# Nanobody variants against a Leptospira nuclear transport factor 2 family protein

Target sequence: MSAYKQIIETYLNLLSDFVIEREKFETILHSEIEQTEYPNALTKAIIVSDFEKLMLRMPAGKNLLKKQSFRVTGYIEKENTAIVEADWEAIVKSDLGPFKTDQVLKAYFCMIFEFKENKIFRQKNYDCFEPFV

Starting nanobody (VHH), numbered sequentially rather than by an antibody scheme: QLQLVESGGGLVQAGGSMRLSCAASGTYNILVMGWHRQAPGKQRELVARIVLGFASYDDSVKGRFTISRDNTKNTVYLQMNSLKVEDTAVYYCAASEVIIPLDTDDPLYYWGQGTQVTVSS

Predicted complex (target, then binder):
Amino acid sequence: MSAYKQIIETYLNLLSDFVIEREKFETILHSEIEQTEYPNALTKAIIVSDFEKLMLRMPAGKNLLKKQSFRVTGYIEKENTAIVEADWEAIVKSDLGPFKTDQVLKAYFCMIFEFKENKIFRQKNYDCFEPFV
Amino acid sequence: QLQLVESGGGLVQAGGSMRLSCAASGTYNILVMGWHRQAPGKQRELVARIVLGFASYDDSVKGRFTISRDNTKNTVYLQMNSLKVEDTAVYYCAASEVIIPLDTDDPLYYWGQGTQVTVSS
Repeated sequence: MSAYKQIIETYLNLLSDFVIEREKFETILHSEIEQTEYPNALTKAIIVSDFEKLMLRMPAGKNLLKKQSFRVTGYIEKENTAIVEADWEAIVKSDLGPFKTDQVLKAYFCMIFEFKENKIFRQKNYDCFEPFV
Repeated sequence: QLQLVESGGGLVQAGGSMRLSCAASGTYNILVMGWHRQAPGKQRELVARIVLGFASYDDSVKGRFTISRDNTKNTVYLQMNSLKVEDTAVYYCAASEVIIPLDTDDPLYYWGQGTQVTVSS
């Protein structure tokens, strides 16, 4: 397994476990990381986050979800770039907006990672959510 | 940084109506907007919230209050009908760029200065 794939799987496991400790992310995310989320059913505009904004946003997952998981279904790597396809599934924690307690959410993610100094330096997320209303 | 400006508070007789407005500055990607209130000696409590276009209300105001949002202006409104003395409070506008349930101490929530609503009998 490549070093990049191991870093990505560690990152996805940290998300699945709702880890919020900054030190856990410092080992795999570059301090100058920029993550871009493109519009989808949950994100109405492009969101760009640096390291600090990512850490501030981490607790939101546990506040919204009882569980979440990523299952990698595809992987392509060239030079310092990796493309990951993953099935995402989650269970809603409580009624909030259009979401109902115990509702199952599903999505299909394409994530593009760029590496620098063996850490995730850039990330682009294309998240295709199944309808949830 | 995101700033929220409330307007529309004041004095009203019981049974009356009032409309509050809250405008968010800038071009932020705001996903949650809502209203909280704090009566004298009480904790701040959620009144109404819009999350991804879905409105929700505290039971004490259901059927009397209506929250709405102007999608083009990042402005949220609270129409308050059939007002009761118990509705007397400072009303705070709240907003967030992320979908989070409720936490008055969460740094991802932005708060207005508040506007006083006083309902006299």

All structures here are computed, and every judgment about binding comes from a prediction of the interface, not from a measurement.

## 1. Leu31Ile/Leu108Ile

Leu31Ile/Leu108Ile leaves the modelled interface about where it starts. In CDR1, the binder's Leu31 only grazes target Leu42 and Lys44, whereas Ile31 rests against Leu42. In CDR3, Leu108 lies against target Leu56, but Ile108 finds no lasting partner. Binder Asn29 adds contacts with target Thr43 and the Ala45 backbone, and binder Glu97 forms a salt bridge with target Lys53. Gains and losses may offset each other. The starting sequence remains the working design.

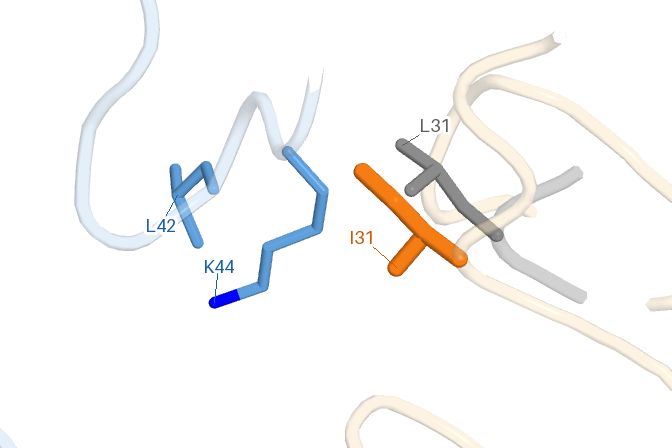
Leu31Ile beside target Leu42 and Lys44, with the old side chain in gray, the new one in orange and target residues in blue. Each close-up shows one of several predicted models, with close polar atoms joined by dashes; only those that persist from model to model count as bonds in the text.

## 2. Val51Ser

With Val51Ser in CDR2, the modelled interface deteriorates. The binder's Val51 sits against Leu96 and Gly97 in a target loop, and the serine candidate cannot be placed reliably on the target. A small hydroxyl side chain is probably a poor replacement for valine's nonpolar surface, though there are no dependable new contacts to confirm this. Val51 stays.

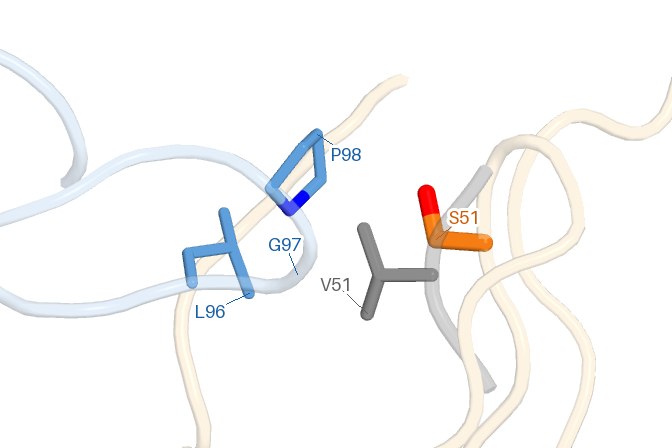
Val51Ser with target Leu96, Gly97 and Pro98.

## 3. Phe54Tyr/Ile99Phe

Phe54Tyr/Ile99Phe makes no clear difference to the modelled interface. In CDR2, Tyr54 keeps phenylalanine's contacts with target Gly97 and Pro98 but loses Val133. In CDR3, the binder's new Phe99 covers target Leu64 and Leu96, as isoleucine does, and also reaches Leu42. A salt bridge appears between binder Glu97 and target Lys53. Both rings seem to be accommodated without a net benefit, and the working design is unchanged.

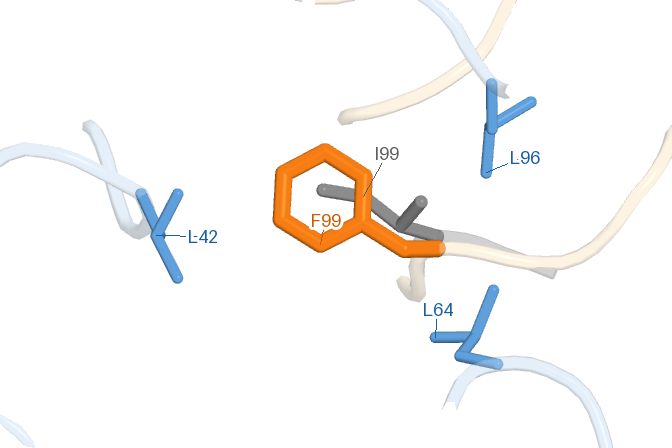
Ile99Phe among target Leu42, Leu64 and Leu96.

## 4. Tyr28Asp/Phe54Tyr

Under Tyr28Asp/Phe54Tyr, the modelled interface improves. Tyr28 in CDR1 has no consistent contact, while Asp28 brushes target Lys44 and Ala45. Binder Tyr54 lies against target Gly97, Pro98 and Val133, just as Phe54 does. Binder Asn29 gains target Thr43, and binder Glu97 pairs with target Lys53. A negative charge near the target's Lys44 is plausibly helpful, but neither substitution is tested alone. Both enter the working design.

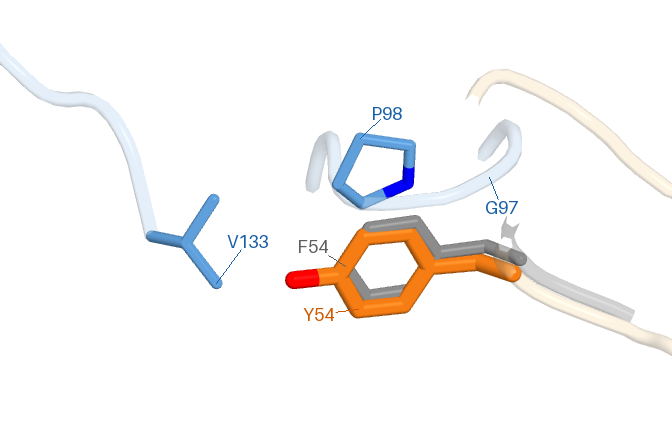
Phe54Tyr alongside target Gly97, Pro98 and Val133.

## 5. Leu31Lys

After Leu31Lys, the modelled interface holds level. The binder's Leu31 rests on target Leu42. Lys31 instead hydrogen-bonds to that residue's backbone and to target Thr43, and it lies along Thr43 while binder Asn29 loses its contact there. This looks like an even exchange of nonpolar packing for polar bonds, so the working design keeps leucine.

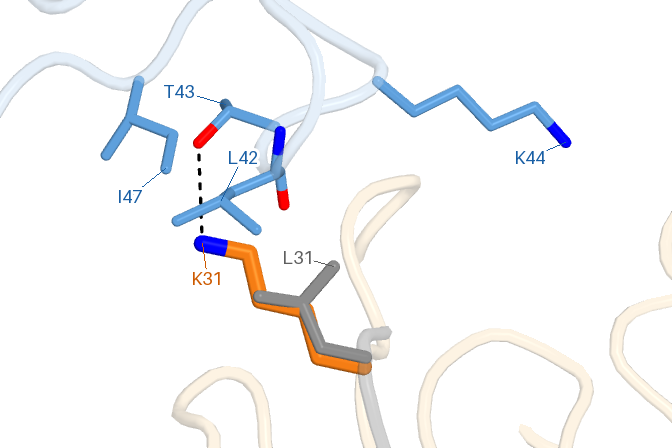
Leu31Lys with target Leu42, Thr43, Lys44 and Ile47.

## 6. Asn29His/Val51Phe

This candidate carries Asn29His/Val51Phe, and its modelled interface deteriorates sharply. In the working design, Asn29 touches target Thr43 and Ile47 and hydrogen-bonds to the Lys44 backbone, while binder Val51 meets target Leu96 and Gly97. With rings at both positions, no trustworthy binding arrangement emerges. Crowding against either target loop could be responsible, and the two effects cannot be separated. Neither substitution is kept.

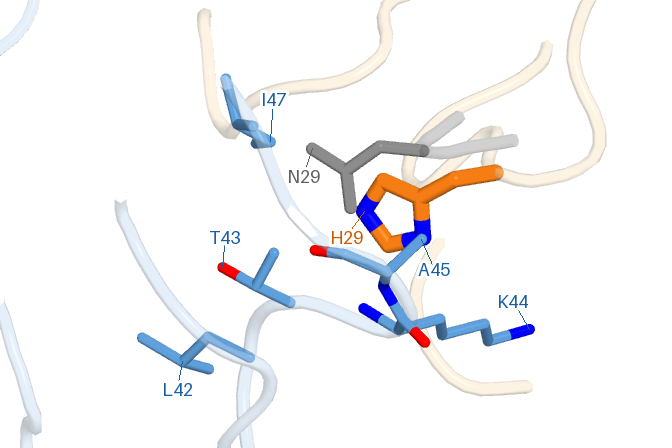
Asn29His near target Leu42, Thr43, Lys44, Ala45 and Ile47.

## 7. Val51Thr

Val51Thr causes the modelled interface to deteriorate. Valine contacts both Leu96 and Gly97 of the target, but threonine retains only Gly97. The two side chains have nearly the same shape, with a hydroxyl in place of one methyl group. The comparison therefore suggests that nonpolar character matters here, in agreement with the serine candidate. The working design retains Val51.

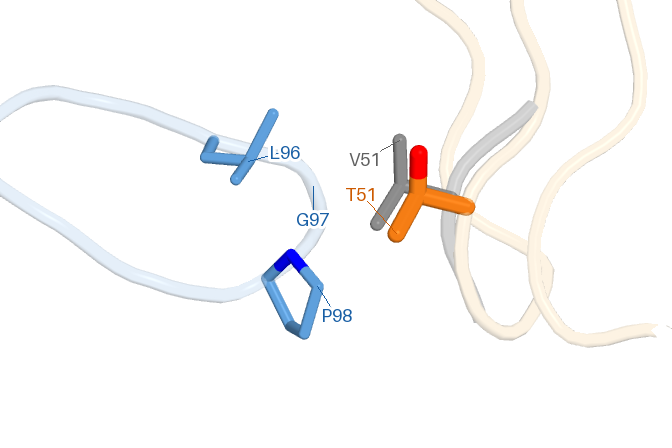
Val51Thr beside target Leu96, Gly97 and Pro98.

## 8. Ile100Ser

Ile100Ser, in CDR3, improves the modelled interface. The binder's Ile100 leans on Ala60 in a target helix, whereas Ser100 forms a hydrogen bond with nearby target Asn63. A hydroxyl suits that amide, and a smaller side chain may also let CDR3 settle more easily. The gain belongs to this substitution, although its chemical cause is an inference. Ser100 joins the working design.

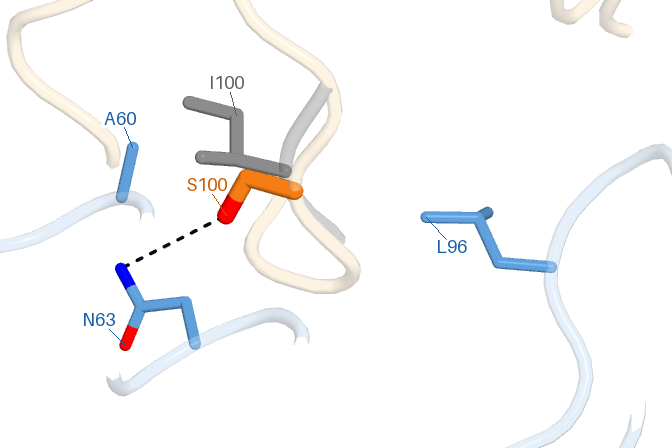
Ile100Ser with target Ala60, Asn63 and Leu96.

## 9. Ile99Phe/Ser100Ile

With Ile99Phe/Ser100Ile, the modelled interface deteriorates markedly. Phenylalanine at binder position 99 meets the same target residues as isoleucine: Leu64, Leu96 and the target's own Phe99. Ile100 gives up serine's hydrogen bond to target Asn63 and only skims Leu64 and Leu96.

Elsewhere, binder Leu31, Val51 and Val98 lose target Lys44, Leu96 and Ala60, respectively, while binder Asn29 gains target Ala45 and binder Pro101 gains target Leu64. Two bulky neighbors may shift how the nanobody sits, but the same pair is tolerated in candidate 3, so bulk alone is not the explanation. The working design stands.

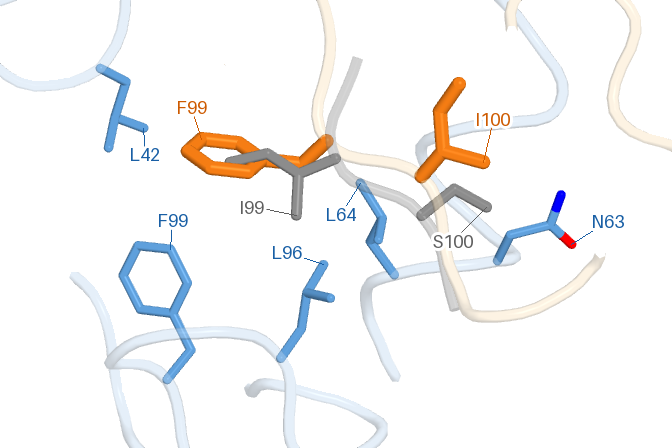
Ile99Phe/Ser100Ile among target Leu42, Asn63, Leu64, Leu96 and Phe99.

## 10. Asn29Arg/Val51Tyr

Asn29Arg/Val51Tyr brings a large deterioration in the modelled interface. The binder's Asn29 bonds to the backbone of target Lys44 and touches Ile47, and binder Val51 fits against target Leu96 and Gly97. The candidate's position on the target is too uncertain to assign new contacts. As in candidate 6, two compact residues are enlarged together, and either may be too big for its site. Both substitutions are set aside.

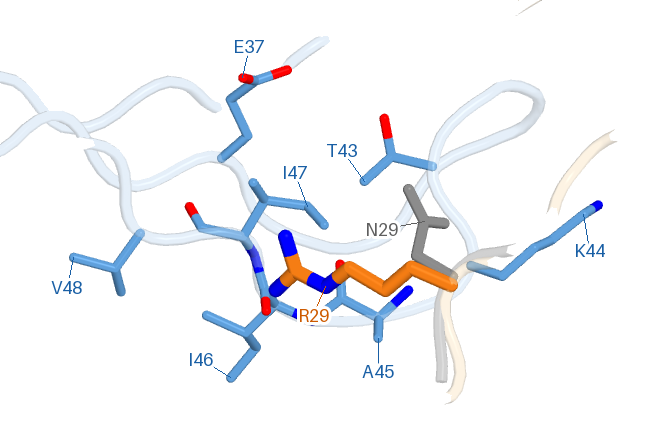
Asn29Arg, with the candidate overlaid on the working design's pose, near target Glu37 and the stretch from Thr43 to Val48.

## 11. Ser100Gly

Ser100Gly leaves the modelled interface essentially unchanged. Glycine cannot make serine's side-chain hydrogen bond to target Asn63 and has only a glancing contact with Leu96. Binder Arg49 picks up target Leu96, while binder Ile99 trades it for target Leu42. The hydrogen bond thus appears dispensable, and the gain in candidate 8 may owe more to removing isoleucine's bulk. Serine stays in the working design.

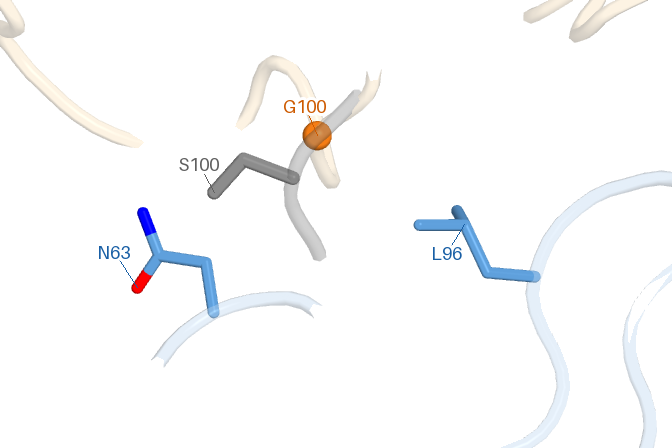
Ser100Gly next to target Asn63 and Leu96.

## 12. Leu52Ile/Leu108Phe

For Leu52Ile/Leu108Phe, the modelled interface is on a par with that of the working design. In CDR2, Ile52 keeps leucine's contacts with target Pro98 and Phe99 but misses Phe132. Binder Phe108 keeps target Leu56 and exchanges Arg57 for Pro59 and Ala60.

Binder Val98 and Ile99 gain target Arg57 and Leu42, respectively, and binder Asp106 hydrogen-bonds to target Asn63, while binder Leu31 loses target Lys44. Broader coverage by CDR3 may balance the losses in the other loops. Neither substitution is carried forward.

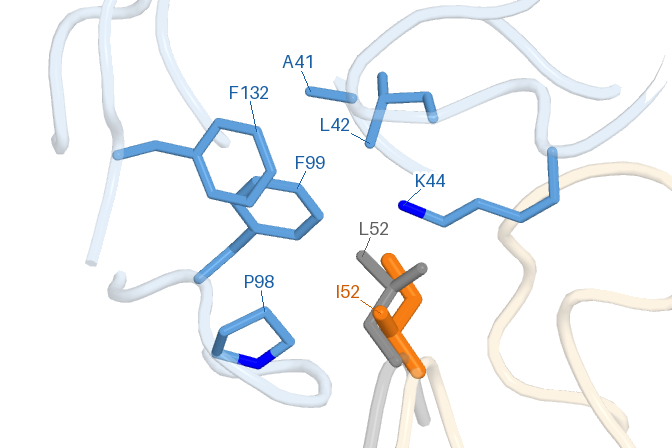
Leu52Ile with target Ala41, Leu42, Lys44, Pro98, Phe99 and Phe132.

## 13. Val51Gln

With Val51Gln, the modelled interface deteriorates severely. Valine's fit against target Leu96 and Gly97 gives way to a complex that cannot be modelled with confidence. Glutamine is both longer and more polar, and it probably suits neither the space nor the nonpolar surface. Position 51 alone can therefore produce a loss of the kind seen in candidates 6 and 10, although that does not clear their substitutions at position 29. Val51 is kept.

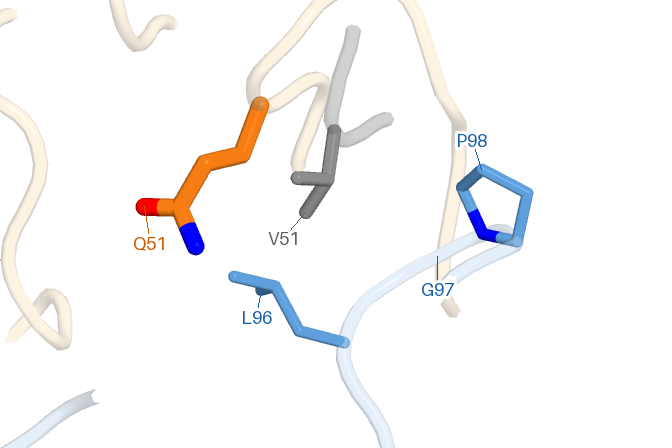
Val51Gln near target Leu96, Gly97 and Pro98.

## 14. Leu31Lys/Ile99Phe

The pair Leu31Lys/Ile99Phe improves the modelled interface. Binder Lys31 replaces leucine's packing against target Leu42 and Lys44 with hydrogen bonds to the Leu42 backbone and Thr43. The binder's Phe99 keeps target Leu64 and Phe99 and takes up Leu42 in place of Leu96. Binder Arg49 now meets target Leu96 and binder Leu108 reaches target Lys53, though binder Asn29 loses its bond to the target's Lys44 backbone.

The substitutions may be complementary, with the ring covering the side chain of target Leu42 while lysine engages its backbone. Neither is tested alone in this background, and both pass into the working design.

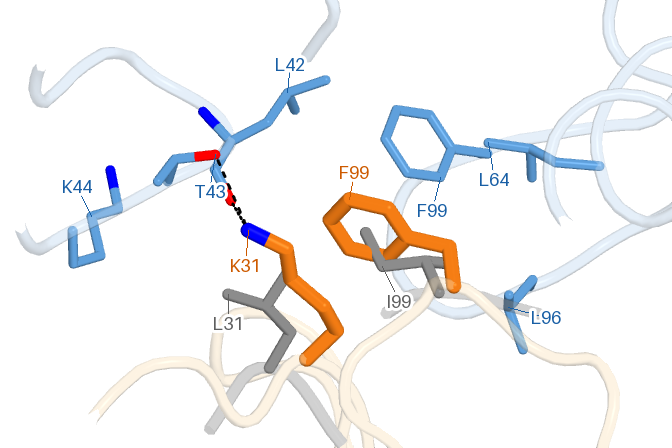
Leu31Lys/Ile99Phe with target Leu42, Thr43, Lys44, Leu64, Leu96 and Phe99.

## 15. Ser100Ile

Ser100Ile has little effect on the modelled interface. In this working design, Ser100 merely brushes target Leu96, and Ile100 lightly touches Leu96 and Asn63. Binder Glu97 switches its salt bridge from target Lys53 to Arg57, and binder Phe99 and Pro101 gain target Leu96 and Asn63, respectively. Binder Lys31 loses its bond to the target's Leu42 backbone, and binder Pro107 leaves target Leu56.

This candidate differs from the much poorer candidate 9 only in having Lys31, so lysine is favored when the binder also carries Phe99 and Ile100. The working design keeps Ser100.

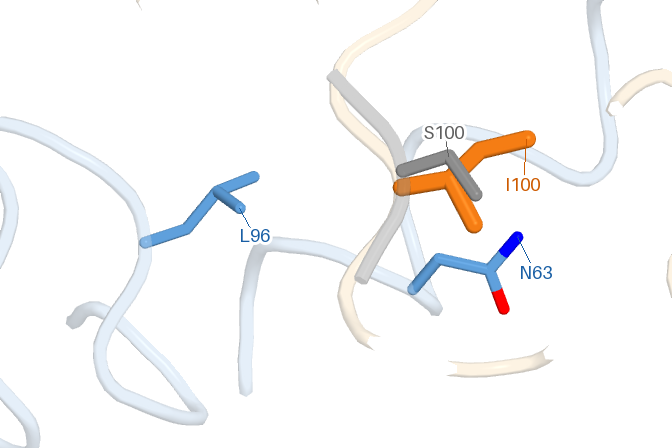
Ser100Ile beside target Asn63 and Leu96.

## 16. Leu52Val

When the candidate is Leu52Val, the modelled interface deteriorates. The binder's Leu52 spans a hydrophobic cluster of target Leu42, Pro98, Phe99 and Phe132, of which valine reaches only Pro98. Binder Lys31 also loses its backbone bond to target Leu42, and binder Pro107 and Leu108 part from target Leu56 and Lys53, respectively. Valine is probably too short to fill this site, and Leu52 remains.

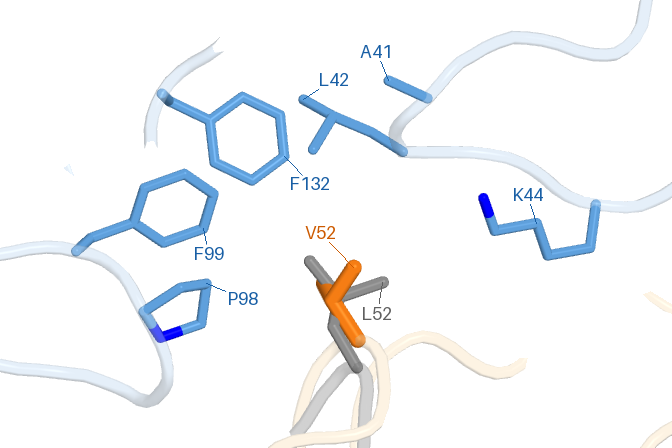
Leu52Val among target Ala41, Leu42, Lys44, Pro98, Phe99 and Phe132.

## 17. Tyr109Val

With Tyr109Val in CDR3, the modelled interface improves. Neither tyrosine nor valine makes a persistent contact with the target, so direct contacts do not explain the result. Binder Lys31 now rests against target Leu42 instead of bonding to its backbone, and binder Glu97 gains a salt bridge with target Arg57. Binder Pro107 and Leu108 lose target Leu56 and Lys53, respectively. An indirect effect on the shape of CDR3 is possible. Val109 enters the working design.

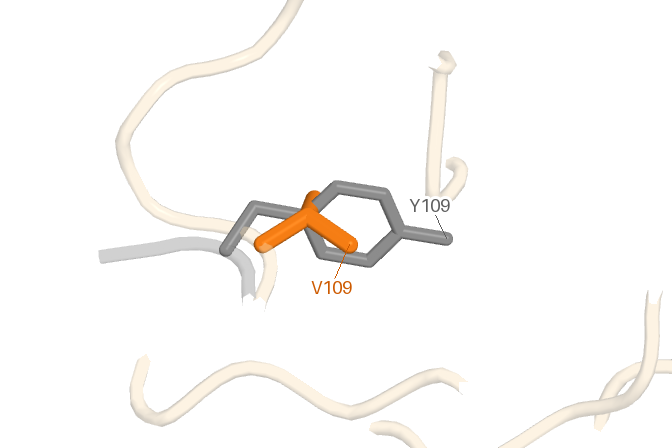
Tyr109Val, with no target residue near enough to be drawn.

## The resulting design

Candidate 17 ranks best overall and carries Tyr28Asp/Leu31Lys/Phe54Tyr/Ile99Phe/Ile100Ser/Tyr109Val. Its modelled interface improves greatly on that of the starting nanobody and is predicted with confidence.

Its sequence: QLQLVESGGGLVQAGGSMRLSCAASGTDNIKVMGWHRQAPGKQRELVARIVLGYASYDDSVKGRFTISRDNTKNTVYLQMNSLKVEDTAVYYCAASEVFSPLDTDDPLVYWGQGTQVTVSS

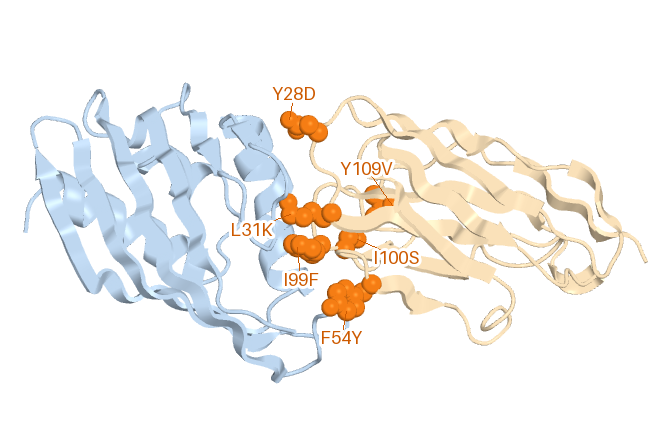
The whole complex, with the target in pale blue, the binder in pale orange and side chains that differ from the start as orange spheres.

## What the predictions favor on this target

The predictions favor closely fitted nonpolar side chains in CDR2, facing the target loop from Leu96 to Phe99. Binder position 51 prefers compact, hydrophobic valine to every replacement tried. Position 52 favors leucine's reach toward target Pro98, Phe99 and Phe132. An aromatic ring at binder position 54 covers target Gly97 and Pro98, with binder Arg49 beside target Leu96.

In CDR3, the models favor a large hydrophobic residue at position 99 against target Leu42, Leu64 and Phe99. Phenylalanine does best there when paired with the binder's Lys31, which hydrogen-bonds to target Thr43. Binder Asn29 adds contact with target Ile47. Along the target helix, binder Glu97 pairs with Arg57, while binder Val98 and Leu108 cover target Ala60 and Leu56, though none of these is tested alone. A small residue at binder position 100 helps in some backgrounds, and valine is favored at 109 despite having no steady contact.

The predictions argue against polar residues at binder position 51, enlarging positions 29 and 51 together, and shortening Leu52. They also suggest judging positions 31, 99 and 100 as a group, since the value of each depends on the surrounding sequence.